Engineer: The target is an EthD domain-containing protein from a Gammaproteobacteria bacterium.

Target sequence: MLGFAHGQMVTGRHSSRQDMSMIRYINCIRKRADISIEEFREYWCGAEYRELLDRVAGYYQATRYSRNLTLRVEMGDRLISDRGMDEPYDGTLEFYWESARQLATLYDSEEAKALAEQLNKYQGEFIDIARSTAFFTENEAE

Starting nanobody sequence: DVQLQESGGGLVQAGGSLRLSCAASGSTDGIYEMGWWRQAPGKEREFVARIEIMEPPKLADSVKGRFTISIDSAENTLALQMNRLKPEDTAVYYCFAAGRREYWGQGTQVTVSS

Folding the sequences together gives this model.
């Protein structure tokens, strides 16, 4: 759904055969220290979070998103001890656009502000925001 | 490519207000951030304010409560409302956008007299 607040919308869809690159928003997150991993998973996998993420994806016209949990396996400890890597994140939230053309122009509309505030508030219930990070990537063409 | 053009700069007395605008033209697909930076003579360019997807707007601590960043949907422009201006706000103000590349405007001079 493109555009949204202006009535036009921009529901332009790009042929995936014509696009050679993918844009991602990647949010690497750490669990709040004061909750259990089980409580964190209830938030992370819950329907309320999914419903909010569905609205965010629709507003920004992402083709999909994924919520990924870090596997808690012995290899993570070995990477820290053997290679000096930092503590792994607890999961990632990723939004995907098949091309730059799918990203709508930024809007400072009431809906955009409300979604951002809702997302930040909800994540604060279980994510340590100050120890988390987010960034955009573009895949390289081979 | 994207071209950014600022307007609205000028000379104003301390305590006054100015509104800067930034028009974006060209291929604006994939822009995920727009914002304002400023540079005073002899100093490094510093962050002022931004709007980006997924996040609430952000302002630098030095301008919080005095400046507001917004999109003017009637004109399709990024705006910076600057109130209660101080001499230390004197600088060239640059519009910034990020997408597949980083884009900068040419800058607009803001001068705040005592």
């Amino acid at each position: 759904m493109l555009g949204f607040a202006h009535g036009q919308m921009v529901t332009g869809r790009h042929s995936s055969r014509q696009d050679m690159s993918m844009i991602r928003y990647i949010n690497c997150i750490r669990k709040r220290a004061d909750i259990s991993i089980e409580e964190f998973r209830e938030y992370w996998c819950g329907a309320e979070y999914r419903e909010l993420l569905d609205r965010v994806a629709g507003y920004y016209q992402a083709t999909r998103y994924s919520r990924n949990l870090t596997l808690r396996v012995e290899m993570g400890d070995r990477l820290i001890s053997d290679r000096g890597m930092d503590e792994p994140y607890d999961g990632t939230l990723e939004f995907y656009w098949e091309s730059a053309r799918q990203l709508a122009t930024l809007y400072d509309s009431e809906e955009a502000k409300a979604l951002a505030e809702q997302l930040n508030k909800y994540q604060g219930e279980f994510i340590d925001i100050a120890r988390s990070t987010a960034f955009f990537t573009e895949n390289e063409a081979e | 490519d994207v071209q950014l053009q600022e307007s609205g700069g000028g000379l104003v007395q301390a305590g006054g207000s100015l509104r800067l605008s930034c028009a974006a033209s060209g291929s604006t697909d994939g822009i995920y951030e727009m914002g304002w930076w400023r540079q005073a003579p002899g100093k490094e360019r510093e962050f002022v304010a931004r709007i980006e997807i997924m996040e609430p707007p952000k302002l630098a601590d030095s301008v919080k409560g005095r400046f507001t960043i917004s999109i003017d949907s009637a004109e399709n422009t990024l705006a910076l409302q600057m109130n209660r201006l101080k001499p230390e706000d004197t600088a060239v103000y640059y519009c910034f956008a990020a997408g597949r590349r980083e884009y900068w405007g040419q800058g607009t001079q803001v001068t705040v007299s005592s």

Analyst: The complexes are computer models, so every structure and binding outcome is predicted rather than measured.

Engineer: Numbering each chain sequentially, the first round is G30A in the binder's CDR1. The glycine makes a backbone-to-backbone hydrogen bond with target A100. What happens?

Analyst: Predicted affinity is far lower, and the variant has no reliable pose. There may be too little room for a methyl group, or the loop may need glycine's backbone freedom.

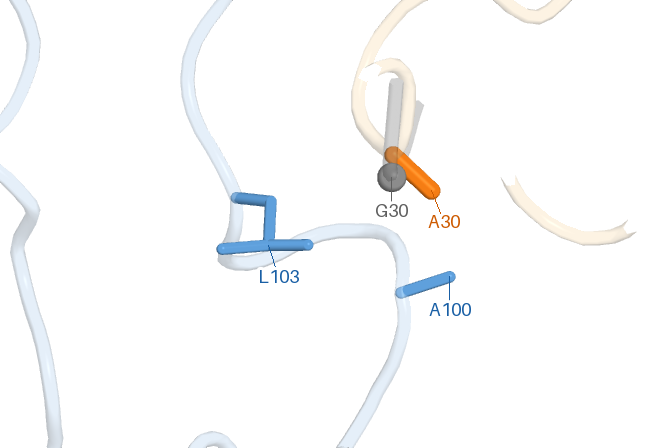
G30A laid onto the earlier pose near target A100 and L103, with the old side chain gray, the new one orange and target residues blue. Here and below, any dashes link polar atoms that lie close in one sampled model; the discussion ignores those that don't recur across predictions.

Engineer: Binder E55, in CDR2, hydrogen-bonds to target Y25. What about E55Y?

Analyst: It is predicted to destabilize the complex severely. No trustworthy pose emerges, but a bulky ring probably cannot reproduce the glutamate's hydrogen-bond geometry.

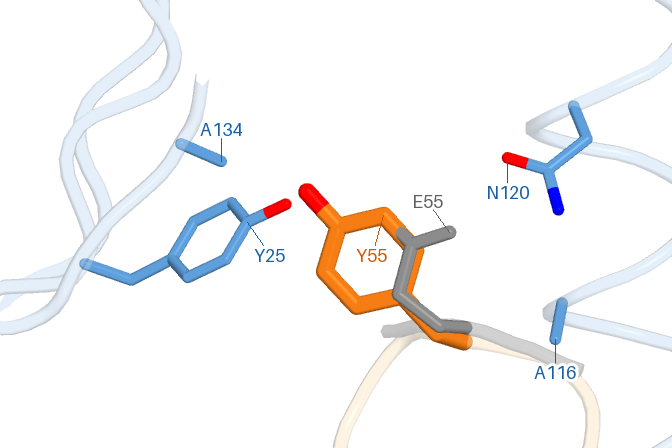
E55Y laid onto the earlier pose, with target Y25, A116, N120 and A134.

Engineer: How does Y32R fare? This CDR1 tyrosine rests against target F136.

Analyst: Predicted binding is sharply reduced. The binder cannot be placed with confidence; charged, flexible arginine is plausibly a poor substitute for ring-against-ring packing.

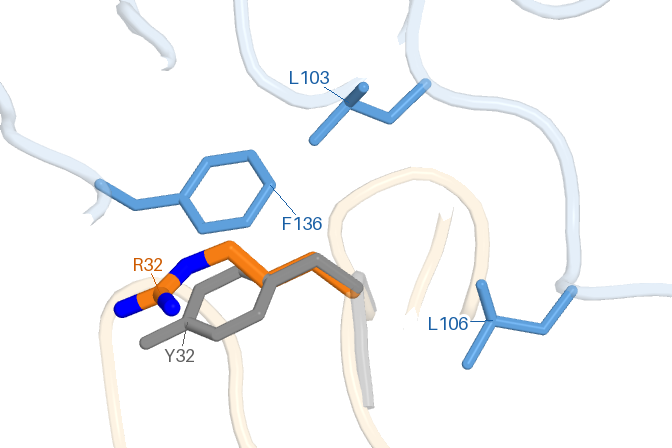
Y32R laid onto the earlier pose, with target L103, L106 and F136.

Engineer: Next is T28R+I51F. Binder T28 in CDR1 grazes target T105, and I51 in CDR2 grazes target D108.

Analyst: The modelled interface improves, making this the best design so far. R28 brushes target L106 and F51 lies against target S109, while binder framework residue I71 loses target D108. Longer side chains may reach the surface better, but neither mutation can be credited alone.

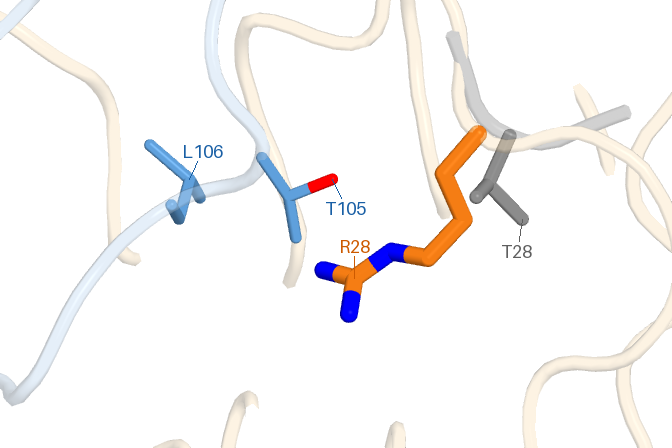
T28R beside target T105 and L106.

Engineer: On that background, what does D29A do? The CDR1 aspartate sits against target A100 and R101.

Analyst: Predicted affinity is much lower. Alanine touches the same residues, but the pose shifts. The negative charge may help position the loop beside the target's positive R101.

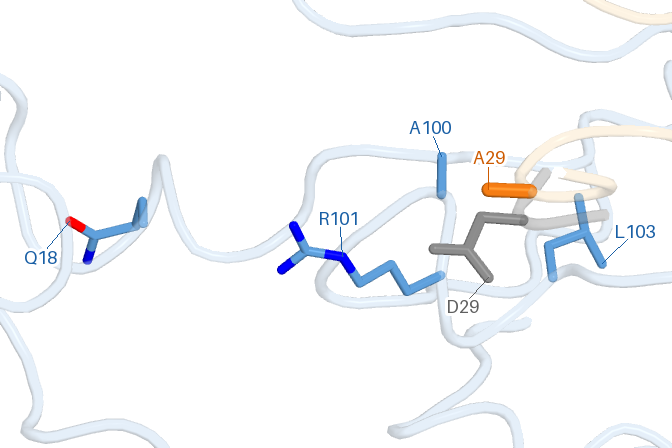
D29A with target Q18, A100, R101 and L103.

Engineer: And P56N? Binder P56, in CDR2, contacts target A116, E117 and N120.

Analyst: Predicted binding is reduced. Asparagine only skims target K113, A116 and E117. Proline's rigid, nonpolar ring probably fits this helix better and steadies the loop.

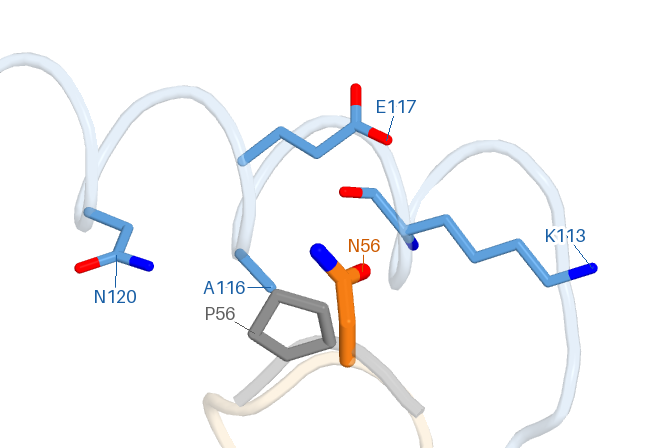
P56N with target K113, A116, E117 and N120.

Engineer: K58E reverses a CDR2 charge that has no persistent contact with the target. Does it matter?

Analyst: It is predicted to destabilize the complex greatly, leaving no dependable pose. The contacts don't explain this, though another negative charge near binder E52 and E55 might disturb the loop.

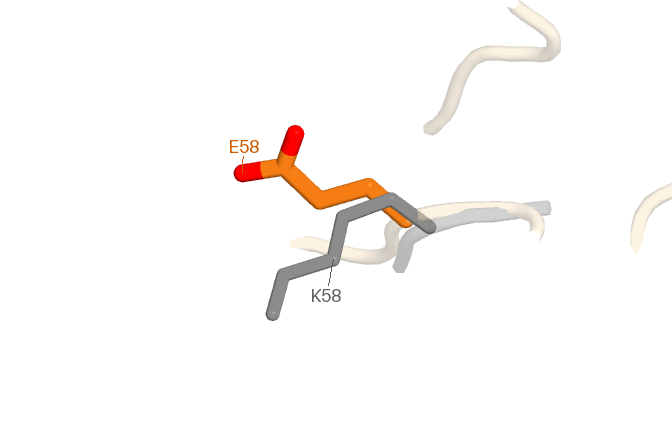
K58E, with no target residue near enough to draw.

Engineer: What about M54I? This CDR2 methionine nestles among target Y25, V56, Y60 and F95, and its backbone hydrogen-bonds to Y60.

Analyst: Predicted affinity is higher, and the mutation is carried forward. Isoleucine keeps those contacts, while binder E55 regains its hydrogen bond to target Y25 and binder P56 loses target E117. A compact, less flexible side chain may seat the loop better in this hydrophobic pocket.

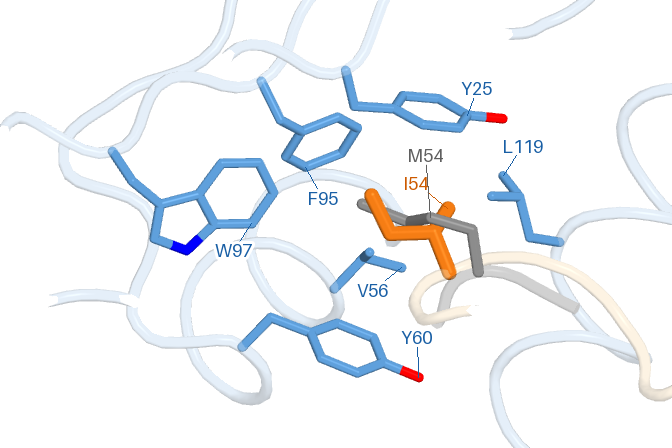
M54I among target Y25, V56, Y60, F95, W97 and L119.

Engineer: Then comes E52V, at a CDR2 glutamate with no lasting target contact.

Analyst: Predicted binding is improved, so V52 joins the best design so far. It packs against target F136, and the gain likely comes from trading an unpartnered charge for a nonpolar contact.

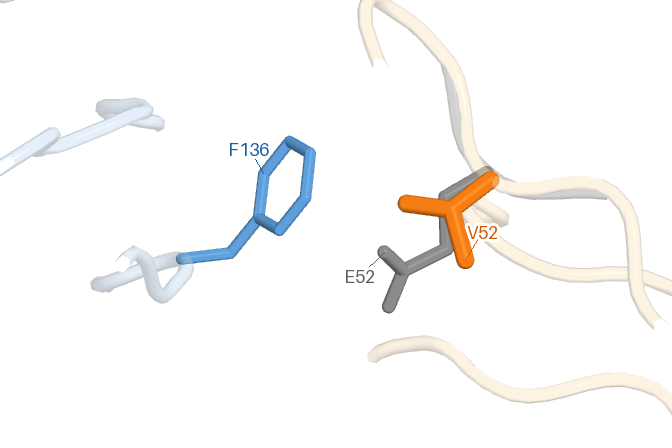
E52V beside target F136.

Engineer: Binder P57, in CDR2, leans on target K113. What does P57T do?

Analyst: Predicted binding is essentially unchanged, and proline stays. Threonine only brushes K113, suggesting that close packing here contributes little.

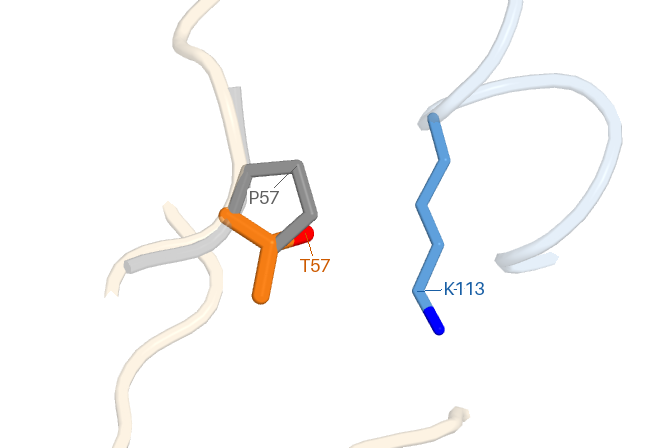
P57T beside target K113.

Engineer: How about G30A+E55D? Binder G30 has its backbone bond to target A100, and binder E55 both touches and hydrogen-bonds to target Y25.

Analyst: The modelled interface deteriorates badly. A30 keeps the backbone bond, but D55 merely grazes target Y25 and A116. Binder F51 moves from target A112 to D108, binder V52 loses target F136, and binder I54 loses target V56. Aspartate may be too short to bond with Y25, but G30A alone is already damaging, so E55D's share is unclear.

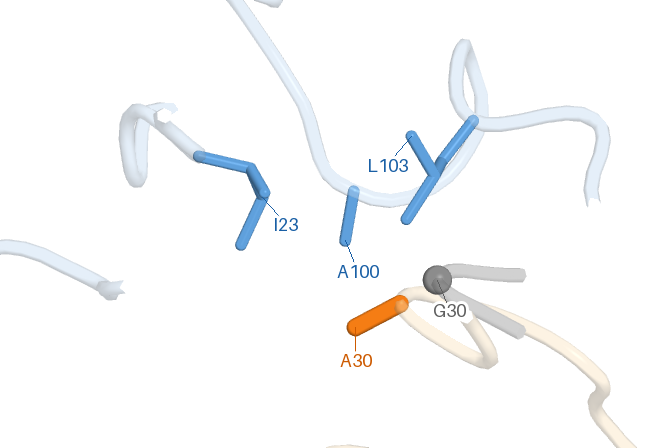
G30A with target I23, A100 and L103.

Engineer: The next round is I54F. The isoleucine contacts target Y25, V56, Y60 and F95, with its backbone bonded to Y60.

Analyst: Predicted affinity is far lower. Phenylalanine also reaches target W97, but the bond to Y60 disappears and the binder shifts. Binder D29 gains hydrogen bonds to the backbone of target A100 and R101, yet binder R28 loses its hydrogen bond to target A104's backbone and its packing with L106. The ring probably overfills the pocket, so touching more residues need not mean fitting better.

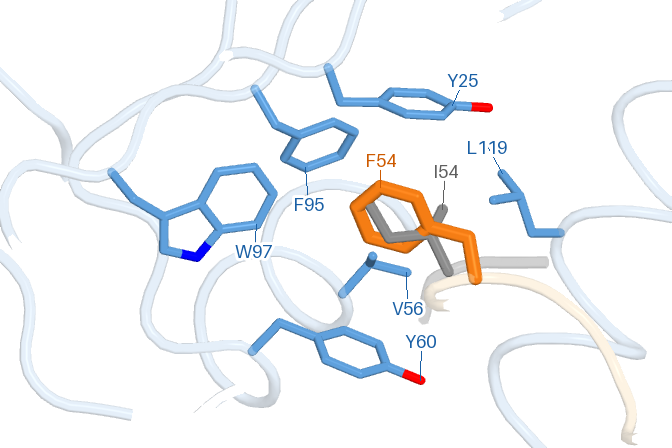
I54F among target Y25, V56, Y60, F95, W97 and L119.

Engineer: What of Y32I+I53L? Binder Y32 meets target F136, while I53 in CDR2 contacts target Y60, W97, L103, Y107 and F136.

Analyst: The pair is predicted to destabilize the complex strongly. I32 still meets F136, but L53 contacts only target W97, A100 and F136. The pose moves, and binder R28 again lets go of target A104 and L106. Losing the ring at 32, changing the branching at 53, or both could be responsible.

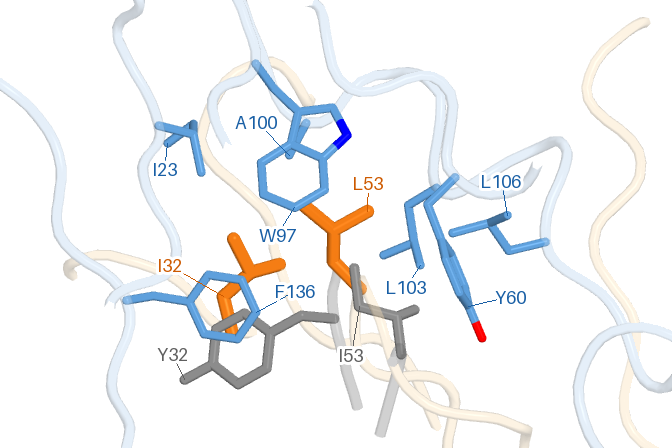
Y32I+I53L with target Y60, W97, A100, L103 and F136.

Engineer: G30V puts valine at the glycine whose backbone bonds to target A100. What is the result?

Analyst: Predicted binding is greatly reduced. Valine presses against target I23 and A100, but the backbone bond is gone and the binder is displaced, breaking its R28 contacts. Together with the alanine variants, this suggests that the loop tolerates a side chain here poorly.

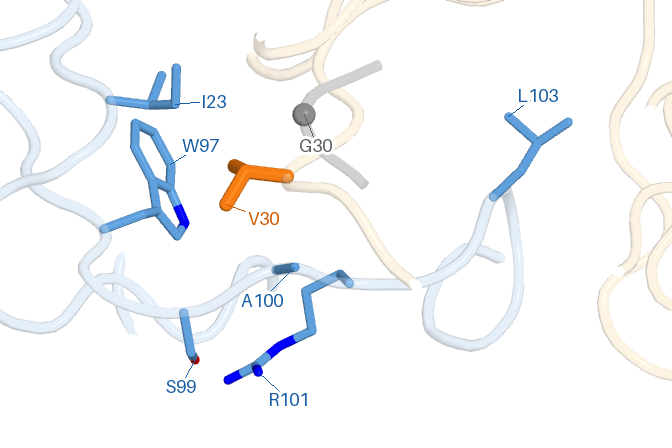
G30V with target I23, W97, S99, A100, R101 and L103.

Engineer: Binder F51 now rests on target A112. What happens with F51T?

Analyst: Predicted affinity is about the same, and F51 is retained. Threonine makes no stable target contact, and binder framework residue S73 loses target L106. The ring seems dispensable, which hints, without proving it, that T28R matters more in the earlier pair.

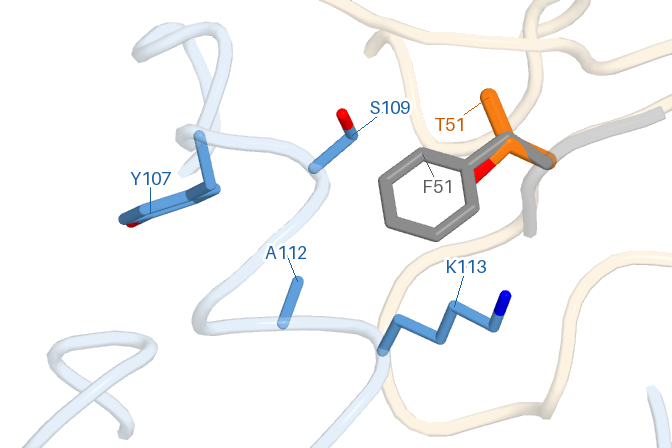
F51T with target Y107, S109, A112 and K113.

Engineer: And I31P? That CDR1 isoleucine only lightly touches target L103.

Analyst: The modelled interface deteriorates. Proline grazes target T105 and Y107, and binder R100 gains contact with target A100. However, binder R28 loses target A104 and L106, and binder I53 loses target L103. Proline's constrained backbone may reshape CDR1 at its neighbours' expense.

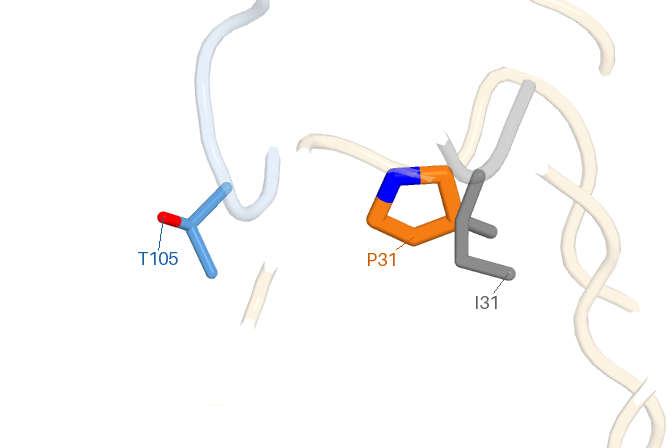
I31P beside target T105.

Engineer: What does I53V do? The isoleucine sits against target Y60, W97, L103, Y107 and F136.

Analyst: Predicted binding is about unchanged, so I53 stays. Valine keeps all those partners except Y107, and binder F51 loses target A112. Like isoleucine, valine branches next to the backbone, which probably preserves the fit.

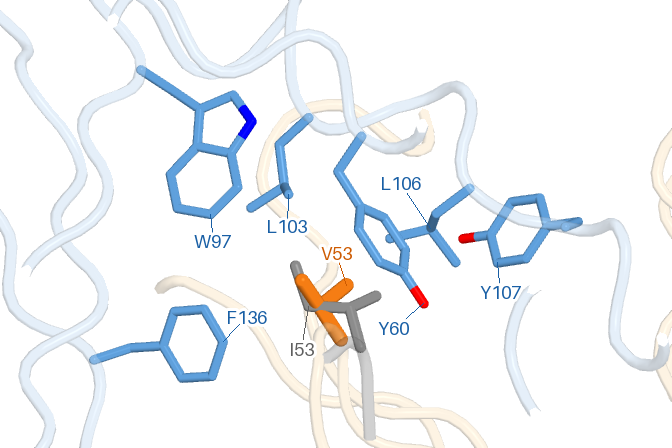
I53V among target Y60, W97, L103, L106, Y107 and F136.

Engineer: Y32F removes the hydroxyl from the binder tyrosine lying against target F136. How does it compare?

Analyst: Predicted affinity holds roughly level, and Y32 is kept. Phenylalanine still meets F136, though binder S73 loses target L106. The ring appears to matter more than the hydroxyl.

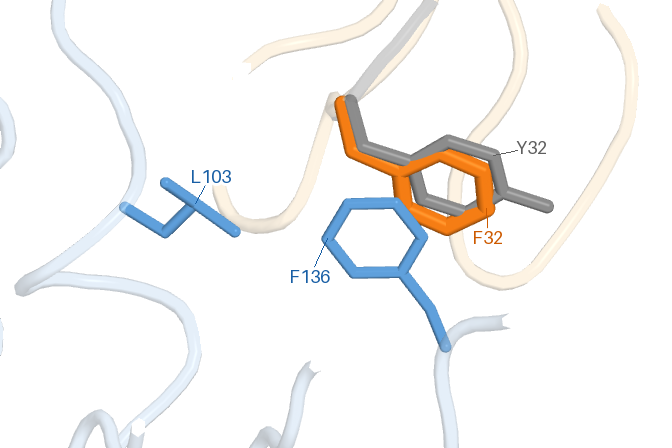
Y32F with target L103 and F136.

Engineer: Which design is best overall?

Analyst: The one carrying T28R+I51F+E52V+M54I. Its predicted affinity is far higher than the starting nanobody's, and its interface is modelled with confidence.

Final sequence: DVQLQESGGGLVQAGGSLRLSCAASGSRDGIYEMGWWRQAPGKEREFVARFVIIEPPKLADSVKGRFTISIDSAENTLALQMNRLKPEDTAVYYCFAAGRREYWGQGTQVTVSS

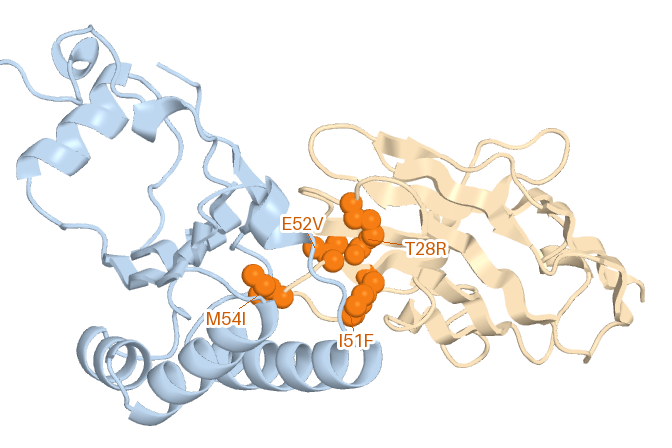
The whole final complex, with the target pale blue, the binder pale orange and side chains that differ from the start as orange spheres.

Engineer: So what does this target want from a binder?

Analyst: The predictions favor compact, branched hydrophobic residues at the centre of CDR2. Binder V52 meets target F136, isoleucine or valine at 53 lies against target Y60, W97, L103 and F136, and I54 fits the pocket of target Y25, V56, Y60 and F95. Beside them, binder E55 hydrogen-bonds to target Y25, and binder P56 rests on the target helix at A116 and N120.

In CDR1, they favor glycine at 30 for the backbone approach to target A100, aspartate at 29 beside target R101, and an aromatic ring at 32 against target F136. Around this core, binder R28 reaches target A104 and L106, framework I71, S73 and N76 line the target stretch from L106 to S109, and R100 in CDR3 forms a salt bridge with target E138, though none of these contributions is isolated. Binder positions 51 and 57 tolerate threonine.

The predictions argue against a side chain at binder position 30, alanine at 29, proline at 31, arginine at 32, bulky rings at 54 or 55, asparagine at 56 and charge reversal at 58. They favor filling the hydrophobic site while preserving the loop shapes and backbone hydrogen bonds around it.